# Side-chain changes in a minibinder against a DUF2493 protein

The starting design was a 74-residue minibinder modelled edge to edge with a strand of its target, a bacterial DUF2493 domain-containing protein.

Target sequence: MKVIIAGSRTIADYNIVKNAIKQSGWLDEITIIVSGGARGVDQLALKFAEDYNITTTVFHPDWKKYRKGAGYKRNVEMANYGDRLIAIQRNFSKGTDHMIETMLKMNKKVFLNQFVWF

Starting design: MYPYELFESIKELILKKKPDAEIISTKEDSDGYKEVTLVHNGNFFIIGASGKYAFLQGQPDEVLEIMREVLKNQ

In silico complex, binder last:
Amino acid sequence: MKVIIAGSRTIADYNIVKNAIKQSGWLDEITIIVSGGARGVDQLALKFAEDYNITTTVFHPDWKKYRKGAGYKRNVEMANYGDRLIAIQRNFSKGTDHMIETMLKMNKKVFLNQFVWF
Amino acid sequence: MYPYELFESIKELILKKKPDAEIISTKEDSDGYKEVTLVHNGNFFIIGASGKYAFLQGQPDEVLEIMREVLKNQ
Repeated sequence: MKVIIAGSRTIADYNIVKNAIKQSGWLDEITIIVSGGARGVDQLALKFAEDYNITTTVFHPDWKKYRKGAGYKRNVEMANYGDRLIAIQRNFSKGTDHMIETMLKMNKKVFLNQFVWF
Repeated sequence: MYPYELFESIKELILKKKPDAEIISTKEDSDGYKEVTLVHNGNFFIIGASGKYAFLQGQPDEVLEIMREVLKNQ
């Protein structure tokens, strides 16, 4: 099962990402971790894959080819490739909203952790 | 104590909207982390809080609805 792990760029706590993956109940079924390669959750997901010896596929935005839409196009490419999404969102971040909505439009399963920071 | 207030508000709203939901786990760490797991119709909710944040985990439409509502009522 190919699982996209996406979320806010401002989350730096590895335990938040590790716990979200374990709490999803999908850990034993994951064969590929899919990441957008950004700061925060995306990089922590790659660290998790390394620590647990899970294969990764990384989808980087093509900012040179697609100006302001590069992140959104990358999210559509990930949604087409992956089977499910674990979303780890801080304070309703909009980039994570797009990833969630894209997966739901494709009728693919999403597990959302919504964090509010004080 | 805003994160712990939000934690309790999330729990109260879930139980108000879903009075047949069942608390199946509670956890309190010595460092102040709190966690509650609820189940309703086979769907899990996990509520957590520490001194800096609170969170709700579950199905995306319910998470967004509950979290937006509880923050509006602040």

The binder's fourth strand and preceding loop formed backbone hydrogen bonds from K52, A54, L56 and G58 to target F118, V116, Q114 and L112, respectively. Its first helix rested against target V116 and F118, while its second covered a hydrophobic surface comprising target F92, L104, V110 and L112. All structures and shifts in binding were computed, and none was checked by experiment.

## L56->Q

Changing binder L56 to glutamine was predicted to destabilize the complex. The backbone bond to target Q114 survived, and binder M67 gained contact with target V116, so the contacts did not explain the decline. The starting design remained the current lead.

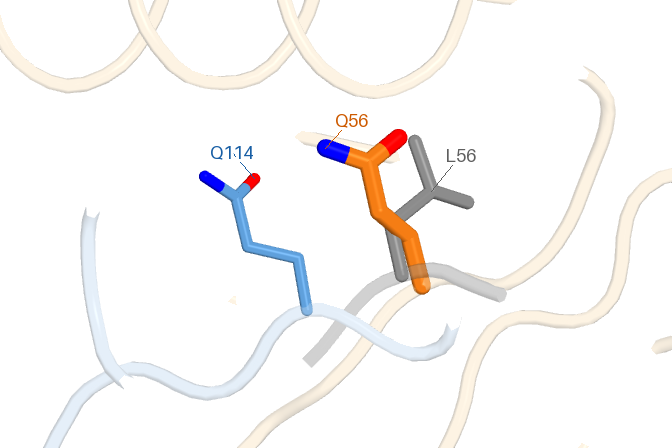
L56->Q beside target Q114, with the old side chain gray, the new one orange and target residues blue. These views use one predicted model apiece and draw its polar contacts as dashes; the text counts only contacts that most of the models share.

## F55->Q

Computed binding went up with F55->Q on the fourth strand. Glutamine still lay against target F115 and added a hydrogen bond to target N113, which a phenyl ring cannot supply and which probably helped. Elsewhere, binder M67 reached target V116, and binder R68 formed a salt bridge with target D97. This variant became the current lead.

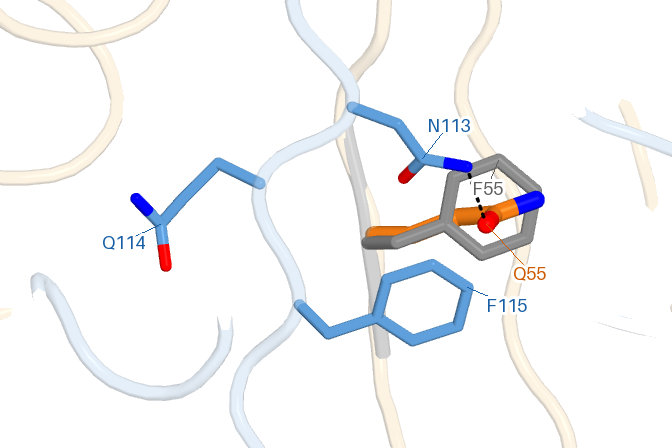
F55->Q with target N113, Q114 and F115.

## L64->R

In the second helix, L64->R left computed binding about level. Arginine retained leucine's contact with target L112 but exchanged target F92 for a salt bridge with target E101. Gain and loss may have cancelled, and the change was not adopted.

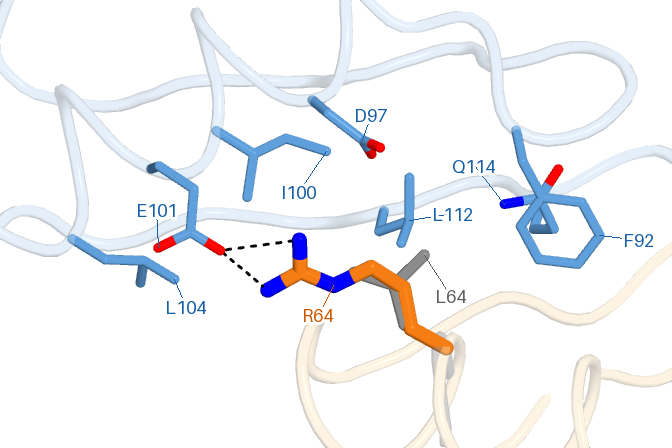
L64->R among target F92, D97, E101 and L112.

## K52->E and D61->M

Together, K52->E and D61->M sent computed binding down. Loop residue 52 kept its backbone bond but left target W117, and binder Q57 lost a hydrogen bond to target N113. In the second helix, methionine met target L104, where aspartate had lacked a steady partner. Neither change could be blamed alone, and both were dropped.

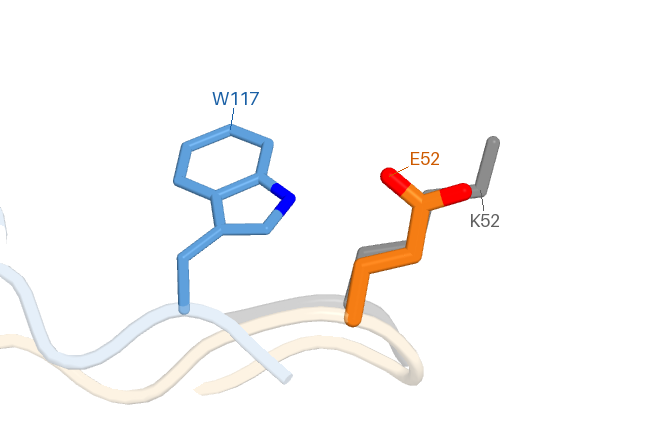
K52->E beside target W117.

## K52->D and P60->A

The pairing of K52->D with P60->A was predicted to stabilize the complex. Aspartate preserved the loop's contacts with target W117 and F118. Alanine, in the second helix, stayed against target V110 and L112 and gained a backbone hydrogen bond to V110, plausibly because it has the amide hydrogen that proline lacks. That bond may have outweighed the lost contacts of position 60 with target L104 and binder M67 with target V116, although neither change was isolated. Both entered the current lead.

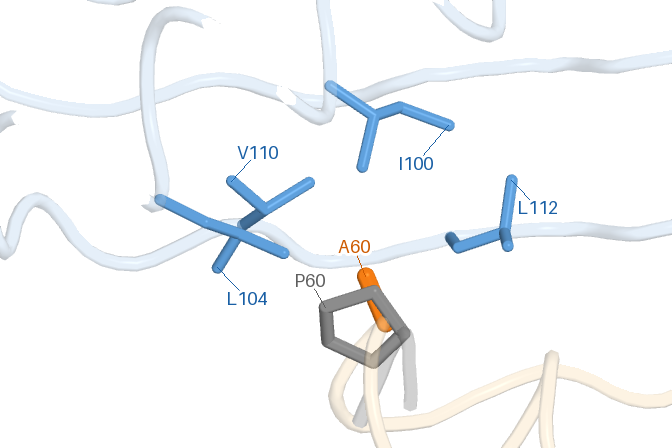
P60->A with target I100, L104, V110 and L112.

## D52->T and A54->L

Predicted stability held steady with D52->T and A54->L. Both positions kept their backbone bonds to the target strand, while residue 52 parted from target W117 and binder L6 from target V116. Those contacts appeared dispensable here, but the variant was not retained.

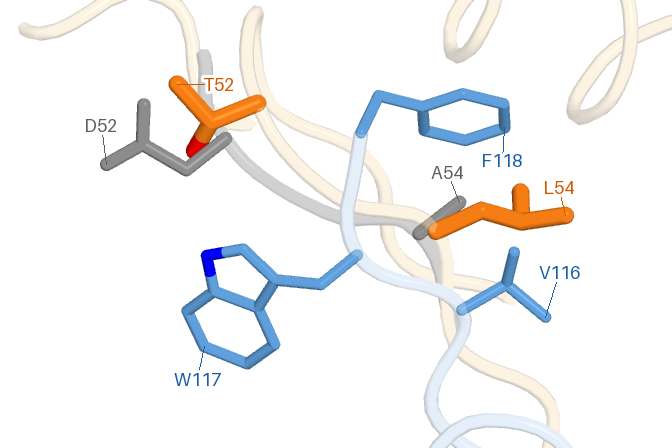
D52->T and A54->L along target V116, W117 and F118.

## D52->L and G58->I

Computed binding dropped sharply with D52->L and G58->I. The original residues had bonded to target F118 and L112 near opposite ends of the strand pairing, but the variant could not be placed reliably. Branched isoleucine may have crowded the glycine site, though no dependable contacts supported that inference. The pair was discarded.

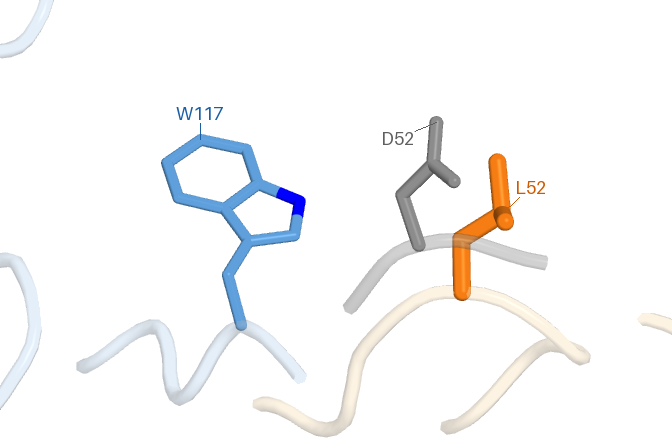
D52->L near target W117.

## G58->W

On its own, G58->W was predicted to destabilize the complex. Tryptophan maintained the backbone bond to target L112 and added contact with target F111, but binder L64 and M67 both lost target F92. Bulk on the strand may have disturbed the seating of the second helix, and glycine stayed.

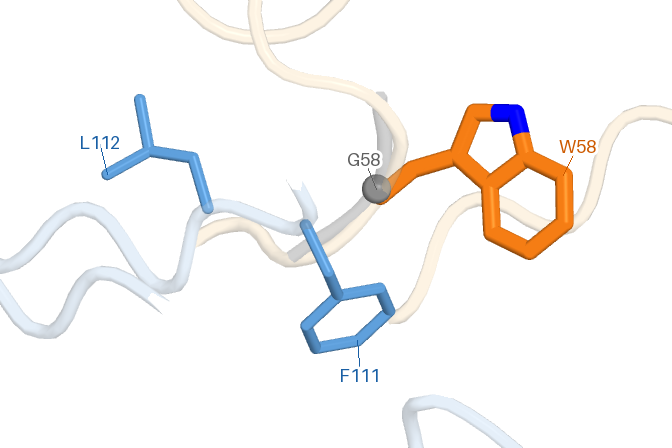
G58->W with target F111 and L112.

## Q59->E

Q59->E made little difference to computed binding and was set aside. At the end of the fourth strand, glutamine and glutamate alike only grazed target V110, leaving the new charge without an evident partner.

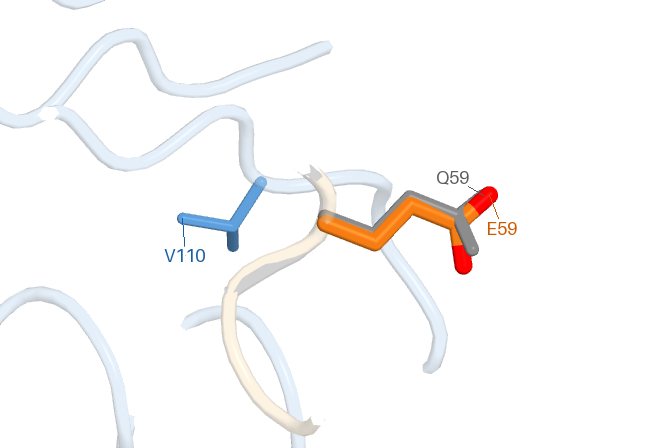
Q59->E beside target V110.

## Q59->R

With Q59->R, predicted stability was essentially unchanged. Arginine also merely brushed target V110, while binder L64 lost contact with target F92. Position 59 thus seemed indifferent to charge, and the current lead kept glutamine.

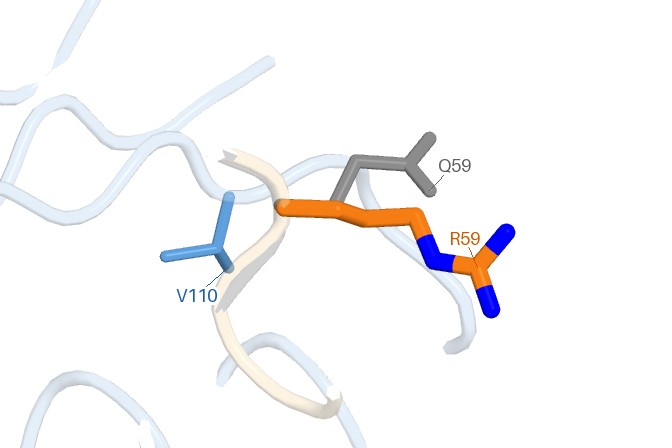
Q59->R beside target V110.

## P3->F, L6->I, A54->P and Q55->D

Combining P3->F, L6->I, A54->P and Q55->D was predicted to destabilize the complex severely. Previously, the two first-helix residues had touched target F118, while binder A54 and Q55 had hydrogen-bonded to target V116 and N113. No trustworthy arrangement emerged for the variant, which was rejected. Proline could have interrupted the strand pairing by removing a backbone donor, but its effect was not separable from the others.

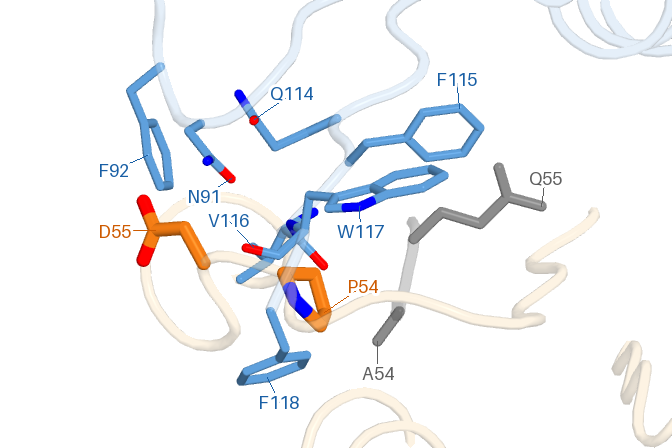
A54->P and Q55->D overlaid on the earlier design's pose, near target Q114, F115 and V116.

## D52->N, L56->Y, Q57->M and L64->G

Computed binding went down for the variant carrying D52->N, L56->Y, Q57->M and L64->G. On the strand, tyrosine added contact with target L112 and methionine with target Q23. However, asparagine lost target W117, and glycine lost target F92 and scarcely reached L112. Binder V63 and M67 also shed contacts, suggesting that glycine, a poor helix former, may have loosened the second helix. None of these changes was kept.

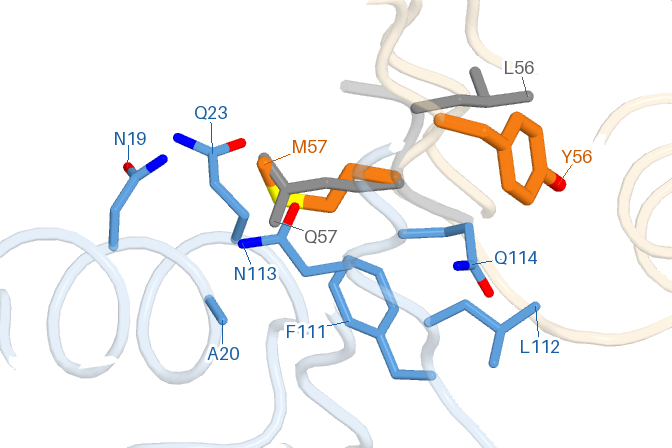
L56->Y and Q57->M with target Q23, F111, L112, N113 and Q114.

## A60->N

A steep fall in computed binding followed A60->N. Asparagine made the same backbone bond to target V110 and still touched V110 and L112, so the contacts offered no explanation. A polar amide may have been costly to bury against this hydrophobic patch. Alanine was retained.

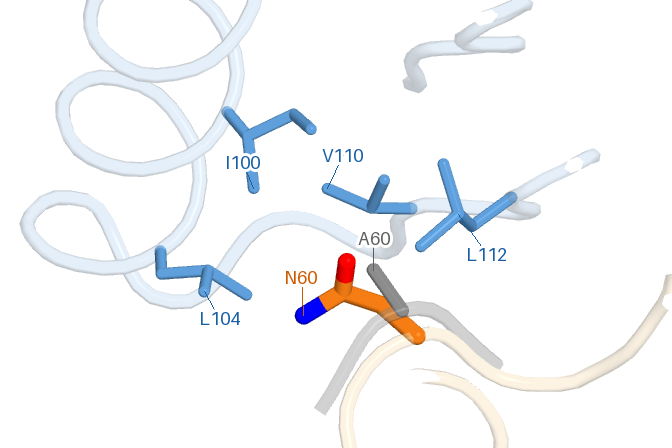
A60->N among target I100, L104, V110 and L112.

## L64->E

L64->E was predicted neither to stabilize nor to destabilize the complex appreciably. Glutamate lost target F92 and sat near the similarly charged target D97, yet remained against target L112. Its methylene groups perhaps stood in for part of leucine. The current lead was unchanged.

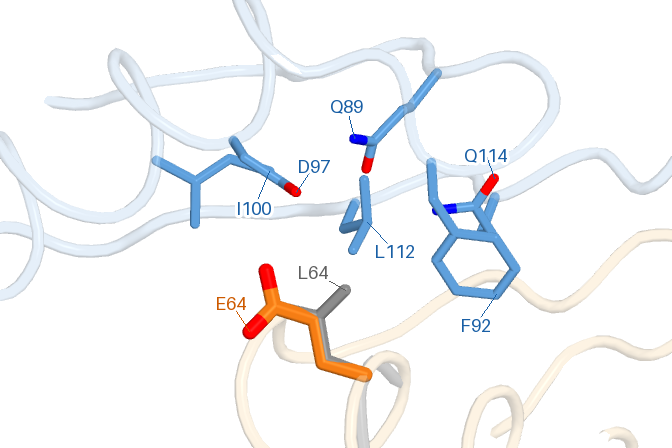
L64->E near target F92, D97 and L112.

## L64->R alongside D52 and A60

Made in a binder now carrying D52 and A60, L64->R raised computed binding. Arginine formed salt bridges with both target D97 and E101 and lay along target I100, E101 and L112, although positions 64 and 67 lost target F92. Earlier, the same change had bridged only to target E101, so the intervening changes may have positioned the helix more favorably. Arginine was carried forward.

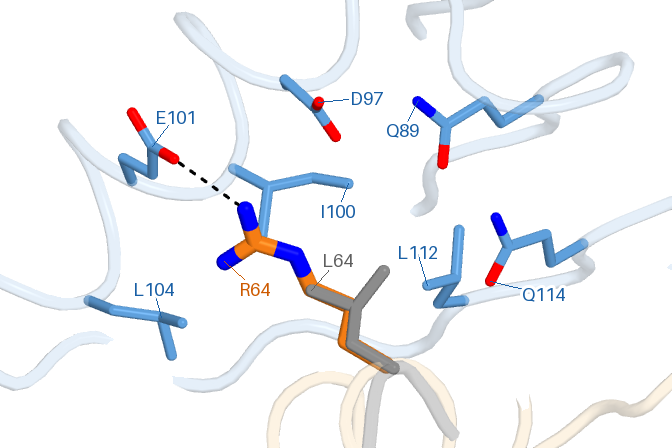
L64->R with target D97, I100, E101 and L112.

## F44->P, D52->K, A54->L and M67->L

As a group, F44->P, D52->K, A54->L and M67->L were predicted to stabilize the complex. In the third strand, proline skimmed target Q23 and F111, where phenylalanine had made no lasting contact. Positions 52 and 54 kept their partners, and residue 67 held target Q114 but, like binder L6, lost target V116. Binder Q55 gained packing against target N113, and binder Q57 a hydrogen bond to target N19. The benefit may therefore have been indirect and could not be assigned to one change. The variant became the current lead.

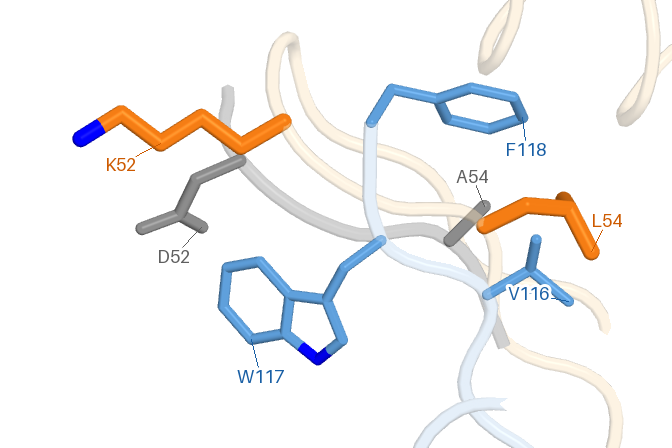
D52->K and A54->L beside target V116, W117 and F118.

## L6->I and R64->N

L6->I with R64->N lowered computed binding. Isoleucine preserved the contact with target F118, whereas the short, neutral asparagine forfeited the salt bridges and only faintly touched target L112 and Q114. Binder L67 gained target F92, but binder Q55 and Q57 lost their newly acquired contacts. Removing arginine seemed the likelier cause, though it was not tested alone, and neither change was kept.

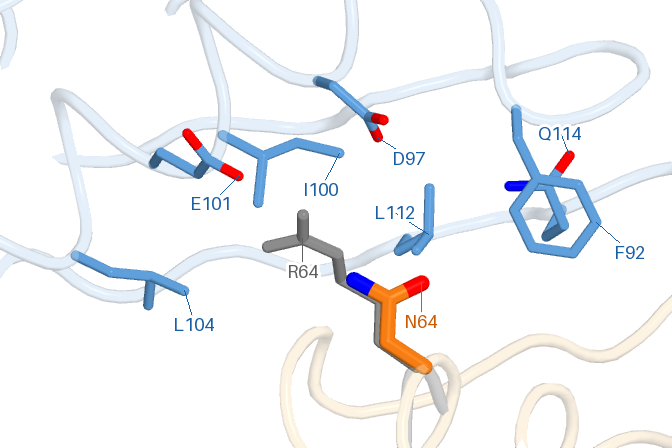
R64->N among target D97, E101, L112 and Q114.

## The final design and the target's preferences

The best design carried F44->P, A54->L, F55->Q, P60->A, L64->R and M67->L, with position 52 restored to lysine. Its computed binding was far above that of the start, and its interface was predicted with confidence.

Final design: MYPYELFESIKELILKKKPDAEIISTKEDSDGYKEVTLVHNGNPFIIGASGKYLQLQGQADEVREILREVLKNQ

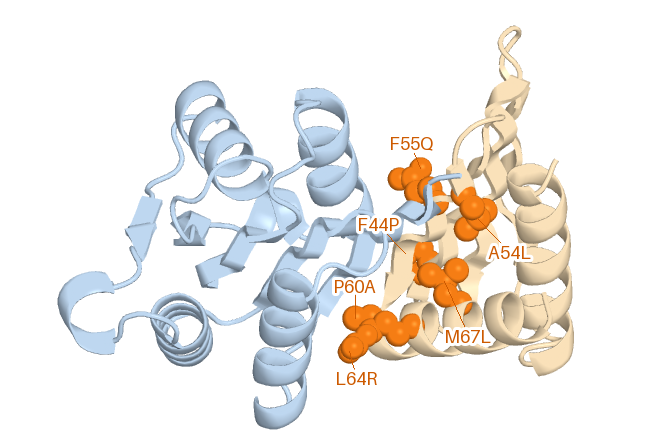
The final complex, with the target pale blue, the binder pale orange and side chains differing from the start as orange spheres.

The predictions favored a binder whose backbone paired with target V110 through F118, using positions 52, 54, 56, 58 and 60. Along this edge, they preferred leucine to glutamine at 56, glycine at 58, and small, nonpolar alanine at 60. Glutamines at 55 and 57 supplied hydrogen bonds to target N113 and N19. In the later background, a long, positive arginine at 64 suited target D97 and E101, while aromatic and nonpolar side chains at 2, 3, 6, 53, 63 and 71 covered the target's hydrophobic residues.

Position 59 tolerated either charge. The predictions argued against bulk at 58 and asparagine at 60 and, less certainly because other changes accompanied them, against proline within the pairing strand and short side chains at 64.